Designing a minibinder against a Bacteroidota serine O-acetyltransferase

A phenylalanine on one of the strands of this Bacteroidota serine O-acetyltransferase is the largest hydrophobic side chain at the site. The surface around it combines leucines and valines with threonines, glycine-containing loops and several charged residues. The binder is a helical protein of 85 residues. All structures here are predicted, and every change in binding is a computational model's assessment of an interface, with nothing measured.

Target sequence: MPVLPRILSEYAHRNTGTDIHPAATIGVPFMIDHSTGIVIGATAIIGNNVSIYQGVTLGALQVAKELAETKRHPTVEDNVIIYARTTILGGRTVIGRNSIIGGSVFLTKSVEPYSNVFNTHQLRITPSEKV

Starting binder: SSDLVELFSTILDVFPREDQYFFVKNMYRAVENDDSKTAKRLKKRARKVMRMLKKGASKEELRKAFKELAEDFEAFVEDEEKAEQ

The two are predicted to dock like this:
Amino acid sequence: MPVLPRILSEYAHRNTGTDIHPAATIGVPFMIDHSTGIVIGATAIIGNNVSIYQGVTLGALQVAKELAETKRHPTVEDNVIIYARTTILGGRTVIGRNSIIGGSVFLTKSVEPYSNVFNTHQLRITPSEKV
Amino acid sequence: SSDLVELFSTILDVFPREDQYFFVKNMYRAVENDDSKTAKRLKKRARKVMRMLKKGASKEELRKAFKELAEDFEAFVEDEEKAEQ
Repeated sequence: MPVLPRILSEYAHRNTGTDIHPAATIGVPFMIDHSTGIVIGATAIIGNNVSIYQGVTLGALQVAKELAETKRHPTVEDNVIIYARTTILGGRTVIGRNSIIGGSVFLTKSVEPYSNVFNTHQLRITPSEKV
Repeated sequence: SSDLVELFSTILDVFPREDQYFFVKNMYRAVENDDSKTAKRLKKRARKVMRMLKKGASKEELRKAFKELAEDFEAFVEDEEKAEQ
């Protein structure tokens, strides 16, 4: 990686409470709240028209370095909304397109397209209505 | 160190204290009803870290605590992976 993208990432980290790795693949449009607490790891793949609220983490789950894959962070497909303070971990974790992930959800498994996921001490996944 | 230890360290360095607290709380809630040995250990550690955050523990104290929390989460994840086999 060029030194300049790394320096800019570290500067943004200090000033916004946000660590979006410059190597992450992010489609357009991409909307984040101007609030803090966002982490998006280097191998994350984010599709088009994705919205992410404050406190959201797209992080790695691998426990041993010798098992580290080139893809360690989640994939978020097109038209997904991820509400505040939700954590999504793992390189094999895919948030299927057109899904809505509610606030304060903690996910380590994939979610099918067109799903609604809510935190009620247990995950609830329901089909969403089309727009 | 592992990807999880690195992630937890990043959260400590990047997140405001309130968001650090909710990250730990949300993890605790995700395993709240799990009675496995590793889940019980993780929950106990998470409660300790939440208390430290509330009372304003130093960043140095929190760094050690977050590392230990990440290690307990790793153990839980490893157990979950075995159960899926």

In the starting model, binder helix 1 runs across the target's A60, L61, T57 and D19, and the following loop sets F15 against target G37, I38 and V39. Helix 2 meets the target's R85, S104 and that phenylalanine, F106. Helix 4 covers target L61, V63 and L89 and also reaches F106. Each variant is compared with the template, the best design up to that point.

V77L, in binder helix 4, gives weaker predicted binding. The valine lies against the target's L61 and V63, whereas the leucine keeps only L61, and binder F73 loses its own contact with L61. The longer side chain probably fits this hydrophobic patch less well and disturbs its neighbor. Valine stays.

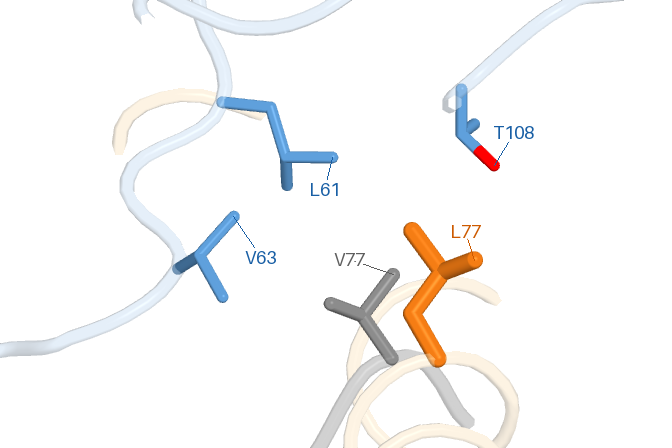
V77L beside target L61, V63 and T108, with the old side chain in gray, the new one in orange and target residues in blue. Only one of the repeated predictions is pictured each time, with dashes for its possible hydrogen bonds; the text follows the consensus of the predictions, so the two can differ.

F22M, in helix 2, is disfavored by the calculation. Both side chains rest against the target's R85, so the contacts offer no clear explanation. A flat ring and a flexible thioether can each lie along an arginine, but in this template the phenylalanine is preferred and is retained.

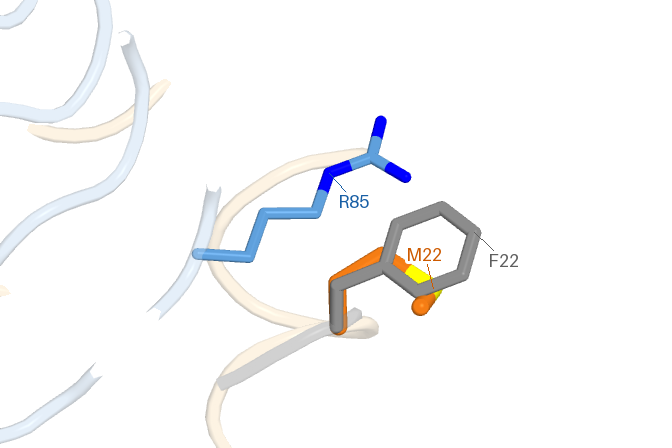
F22M shown with target R85.

With M27I, also in helix 2, predicted affinity is much lower. The methionine packs against target F106, while the isoleucine variant cannot be placed on the target with confidence, so its contacts are unknown. Isoleucine is just as hydrophobic, but it branches next to the backbone and has less reach. That suggests shape matters here, and the template keeps methionine.

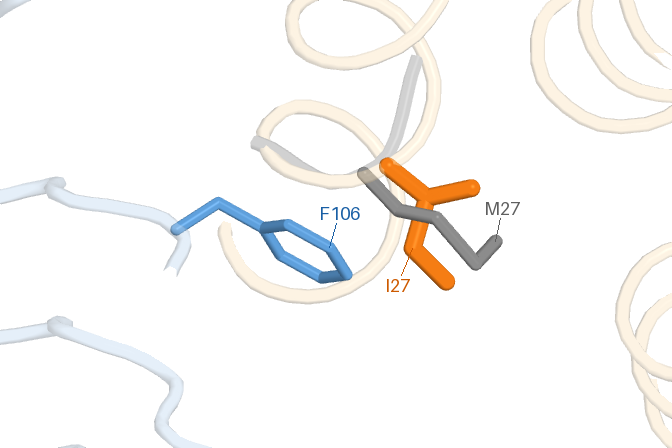
M27I shown with target F106.

D13N, in helix 1, leaves predicted binding about where it was. Neither the aspartate nor the asparagine holds a steady contact with the target. Removing the negative charge therefore has little to act on, and the substitution is not carried forward.

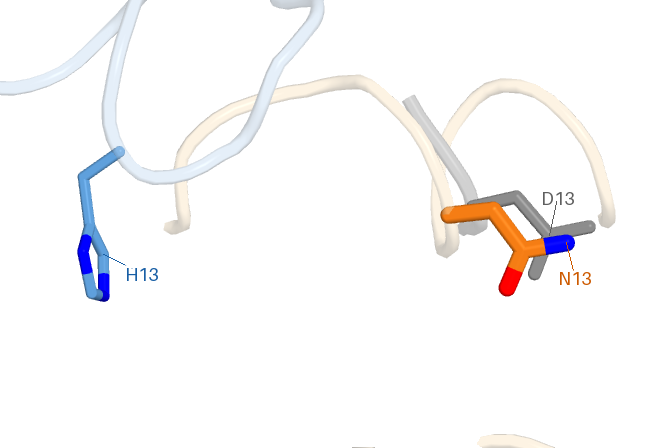
Binder D13N shown with target H13.

E84D, near the end of helix 4, makes no appreciable difference to the modelled interaction. Glutamate forms a salt bridge with the target's K109, and aspartate does too, despite being a methylene shorter. The flexible lysine can presumably adjust to either length. The template is unchanged.

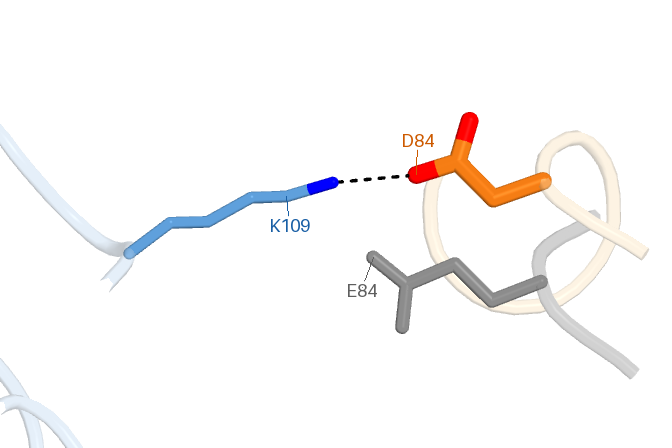
E84D shown with target K109.

The calculation is indifferent to R29L in helix 2. Arginine leans on the target's H121 and leucine takes over the same contact. The aliphatic part of either residue seems sufficient, with no evident need for a positive charge, and R29 remains.

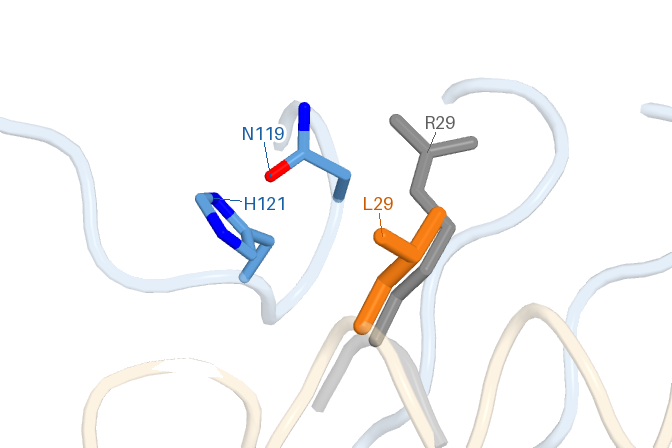
R29L shown with target N119 and H121.

P16E, in the loop between helices 1 and 2, brings a predicted gain. The proline only grazes target T36 and G37, and the glutamate makes similarly marginal contact with target T16, so its own interactions hardly account for the result. Next door, however, binder F15 now reaches target G55 as well. Removing proline's constraint on the backbone may let the loop settle more closely against the target. This variant becomes the template.

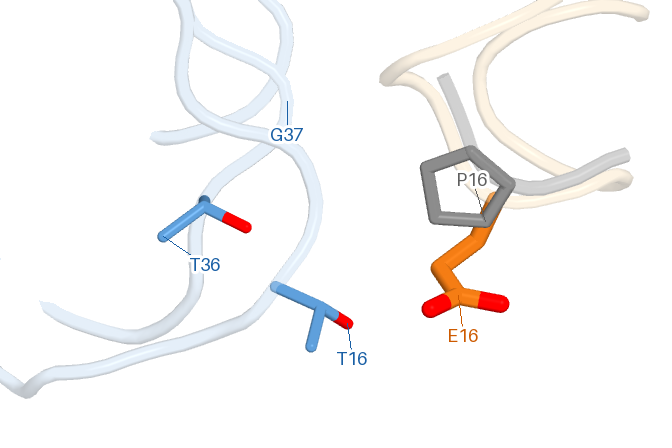
Binder P16E shown with target T16, T36 and G37.

F15L, in the same loop, leaves predicted affinity essentially level. The phenylalanine covers target G37, I38, V39 and G55, while the smaller leucine retains G37 and V39. Elsewhere, binder D3 packs more closely with target R72, and binder D19 loses its salt bridge to target R85. These shifts may offset one another, but the aromatic ring does not appear essential. The substitution is set aside.

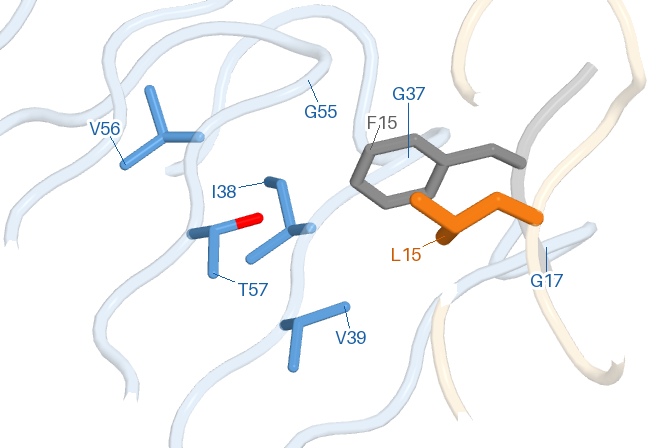
F15L shown with target G37, I38, V39, G55 and nearby residues.

For D19Q, early in binder helix 2, predicted binding holds steady. The aspartate's salt bridge with target R85 disappears, and the glutamine instead packs against target T36 and hydrogen bonds to both its backbone and its side chain. One polar arrangement seems to be traded for another of similar worth, so aspartate stays.

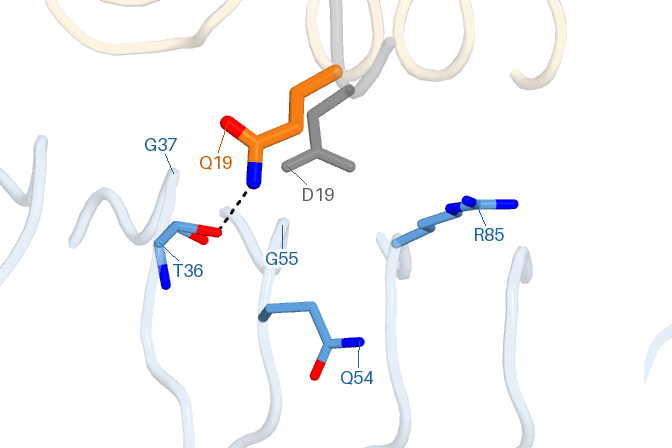
Binder D19Q shown with target T36, R85 and nearby residues.

F15R, in the loop after helix 1, is favored by the calculation. Phenylalanine offers only packing, against target G37, I38, V39 and G55. Arginine gives up I38 and V39 but still lies against both glycines, hydrogen bonds to their backbones, and adds a hydrogen bond to target T57. Glycine leaves the main chain accessible, and a long side chain tipped with hydrogen-bond donors is well suited to reach it. Since exchanging one hydrophobic residue for another changed little, these polar contacts are the likely source of the gain. The template now carries F15R/P16E.

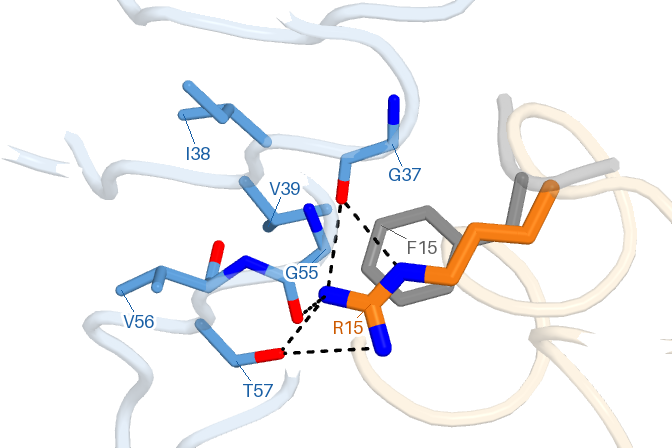
F15R shown with target G37, G55, T57 and nearby residues.

M27A, in helix 2, produces a large predicted loss. Alanine still touches target F106, as methionine does, but a methyl group can cover much less of the ring. Binder T10 also loses contact with target D19, and binder E74 with target Q62. Together with the isoleucine result, this suggests that merely being nonpolar is not enough and that methionine's reach matters. M27 is kept.

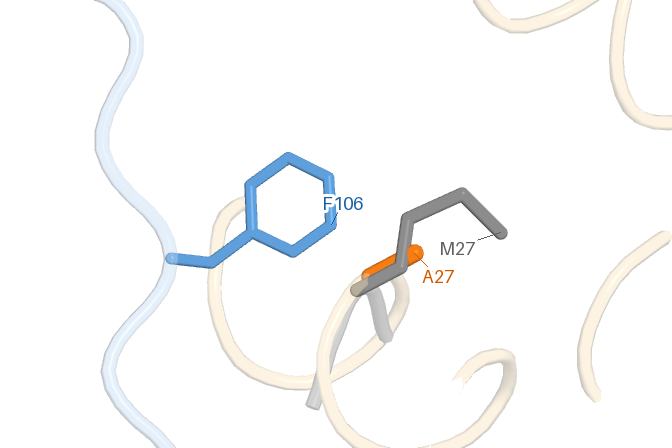
M27A shown with target F106.

Under M27D, the modelled interaction gets much weaker. Methionine's packing on target F106 gives way to a complex too uncertain to read contacts from. Aspartate is short, and it would bring a charge that is costly to desolvate up against an aromatic ring. Like isoleucine and alanine, it lacks the long, flexible, nonpolar chain that this spot appears to need. The template stands.

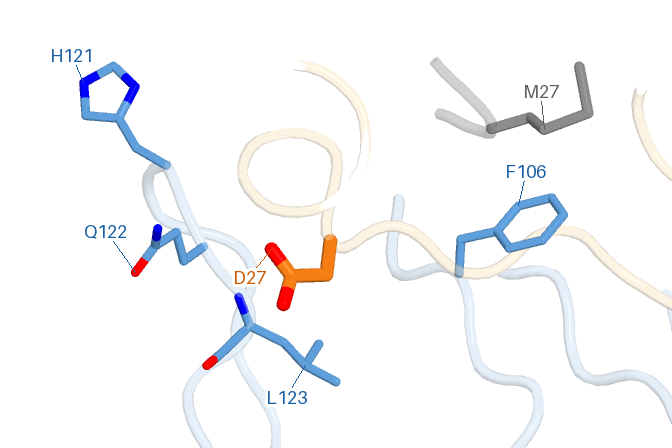
M27D laid onto the earlier design's pose, with target F106, H121, Q122 and L123.

S2K, in the loop at the binder's N-terminus, is neutral in the calculation. Serine just brushes target Q62 in this template, and lysine finds no stable partner. The contact between binder E74 and target Q62 also drops out, at no apparent cost. The position seems peripheral, and serine remains.

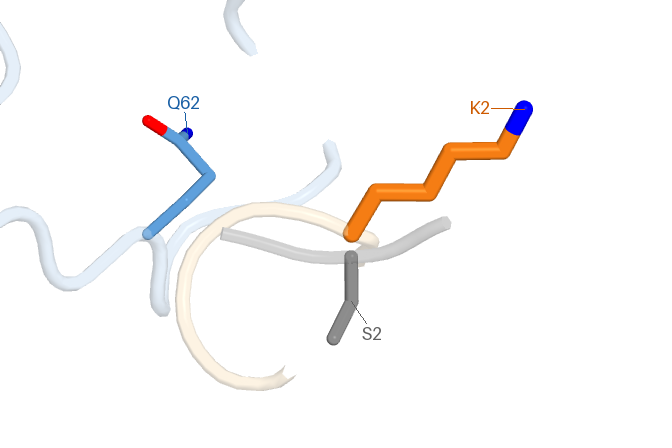
S2K shown with target Q62.

Predicted affinity scarcely moves with F22W in helix 2. Tryptophan lies against target R85 as phenylalanine does. Binder D3 gains packing with target R72, binder E74 shifts from target Q62 to V63, and binder E78 also meets V63. The larger ring is accommodated, but neither it nor these rearrangements yield a net benefit, so it is not adopted.

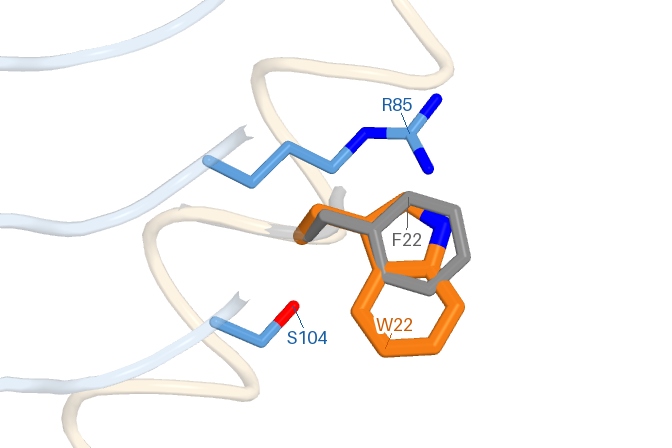
F22W shown with target R85 and S104.

N26L, in helix 2, makes predicted binding much weaker. Asparagine hydrogen bonds to the backbone of target R85 and packs against target S104. Leucine keeps S104 and adds F106, but cannot form the hydrogen bond. Binder F22 gains contact with target S104 and binder D3 with target R72, while binder E74 loses target Q62. The added packing does not compensate, probably because a target backbone group is left without its partner beside a nonpolar side chain. Asparagine is retained.

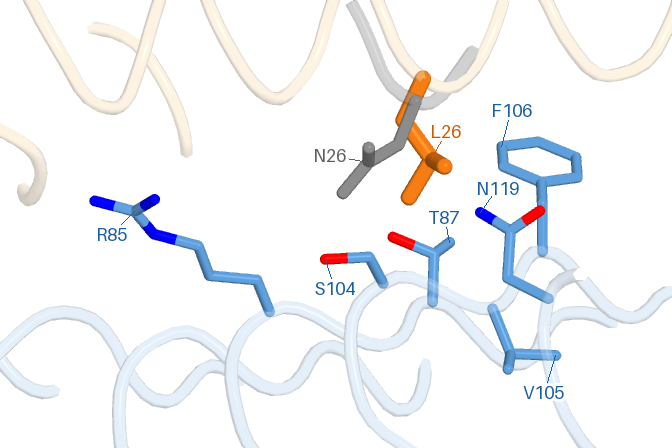
N26L shown with target R85, S104, F106 and nearby residues.

F22M, made this time on the F15R/P16E template, leaves the modelled interaction about the same. Methionine again replaces phenylalanine against target R85, and binder E74 loses its contact with target Q62. The same substitution was disfavored in the starting design, and the contacts do not show why the results differ. Any preference for a ring here seems to depend on the rest of the binder. F22 stays.

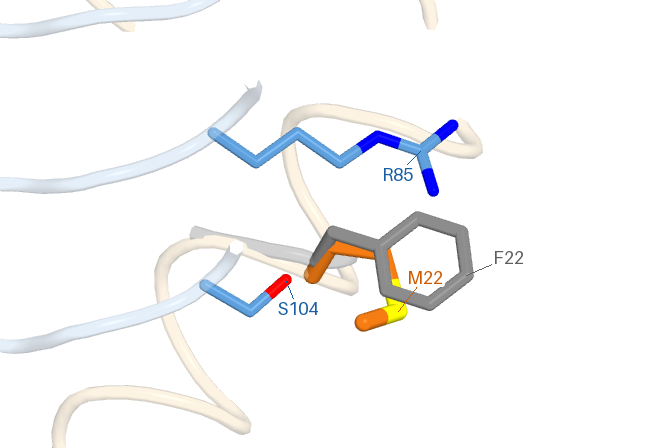
F22M on the F15R/P16E template, shown with target R85 and S104.

E84R, near the end of helix 4, gives neither a predicted gain nor a predicted loss. The salt bridge with target K109 is replaced by two positive charges close together. Since both shortening the side chain and reversing its charge are tolerated, this pair probably contributes little, perhaps because water screens it near the binder's terminus. Glutamate is kept.

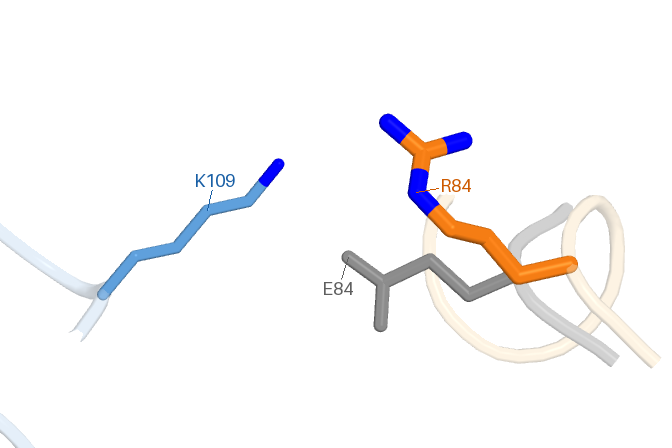
E84R shown with target K109.

The best design overall is F15R/P16E. Its predicted binding is much stronger than that of the starting design, and its interface is modelled with confidence. Each substitution brought its own predicted gain, although F15R was tried only with P16E already present.

Final binder: SSDLVELFSTILDVREREDQYFFVKNMYRAVENDDSKTAKRLKKRARKVMRMLKKGASKEELRKAFKELAEDFEAFVEDEEKAEQ

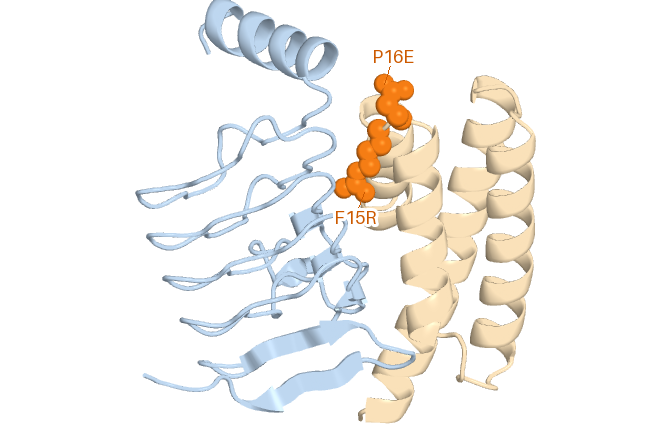
The final complex, with the target in pale blue, the binder in pale orange and the side chains changed by F15R/P16E as orange spheres.

Against this target, the predictions favor a well-fitted hydrophobic center accompanied by hydrogen bonds to the target's backbone. Binder position 27 is best served by methionine against target F106, position 26 by asparagine bonding to the backbone of target R85, and position 15 by arginine reaching target G37, G55 and T57. Glutamate is preferred over proline at binder position 16, possibly for the freedom it gives the loop, and compact valine over leucine at position 77, against target L61. Binder L4, L7, A30 and F73 complete the hydrophobic contact with target L61, L89 and F106, and binder D3 and E18 pair with target R72 and R85, but none of these was varied, so their importance is inferred from the model alone.

The calculation leaves latitude at binder positions 2, 13, 19, 29 and 84, even where a salt bridge is given up. At binder position 22, a large hydrophobic residue lies along target R85, and phenylalanine is the safe choice. The changes it argues against are a small, branched or charged replacement for binder M27, a longer side chain at position 77, and giving up the hydrogen bond of N26 for extra hydrophobic packing.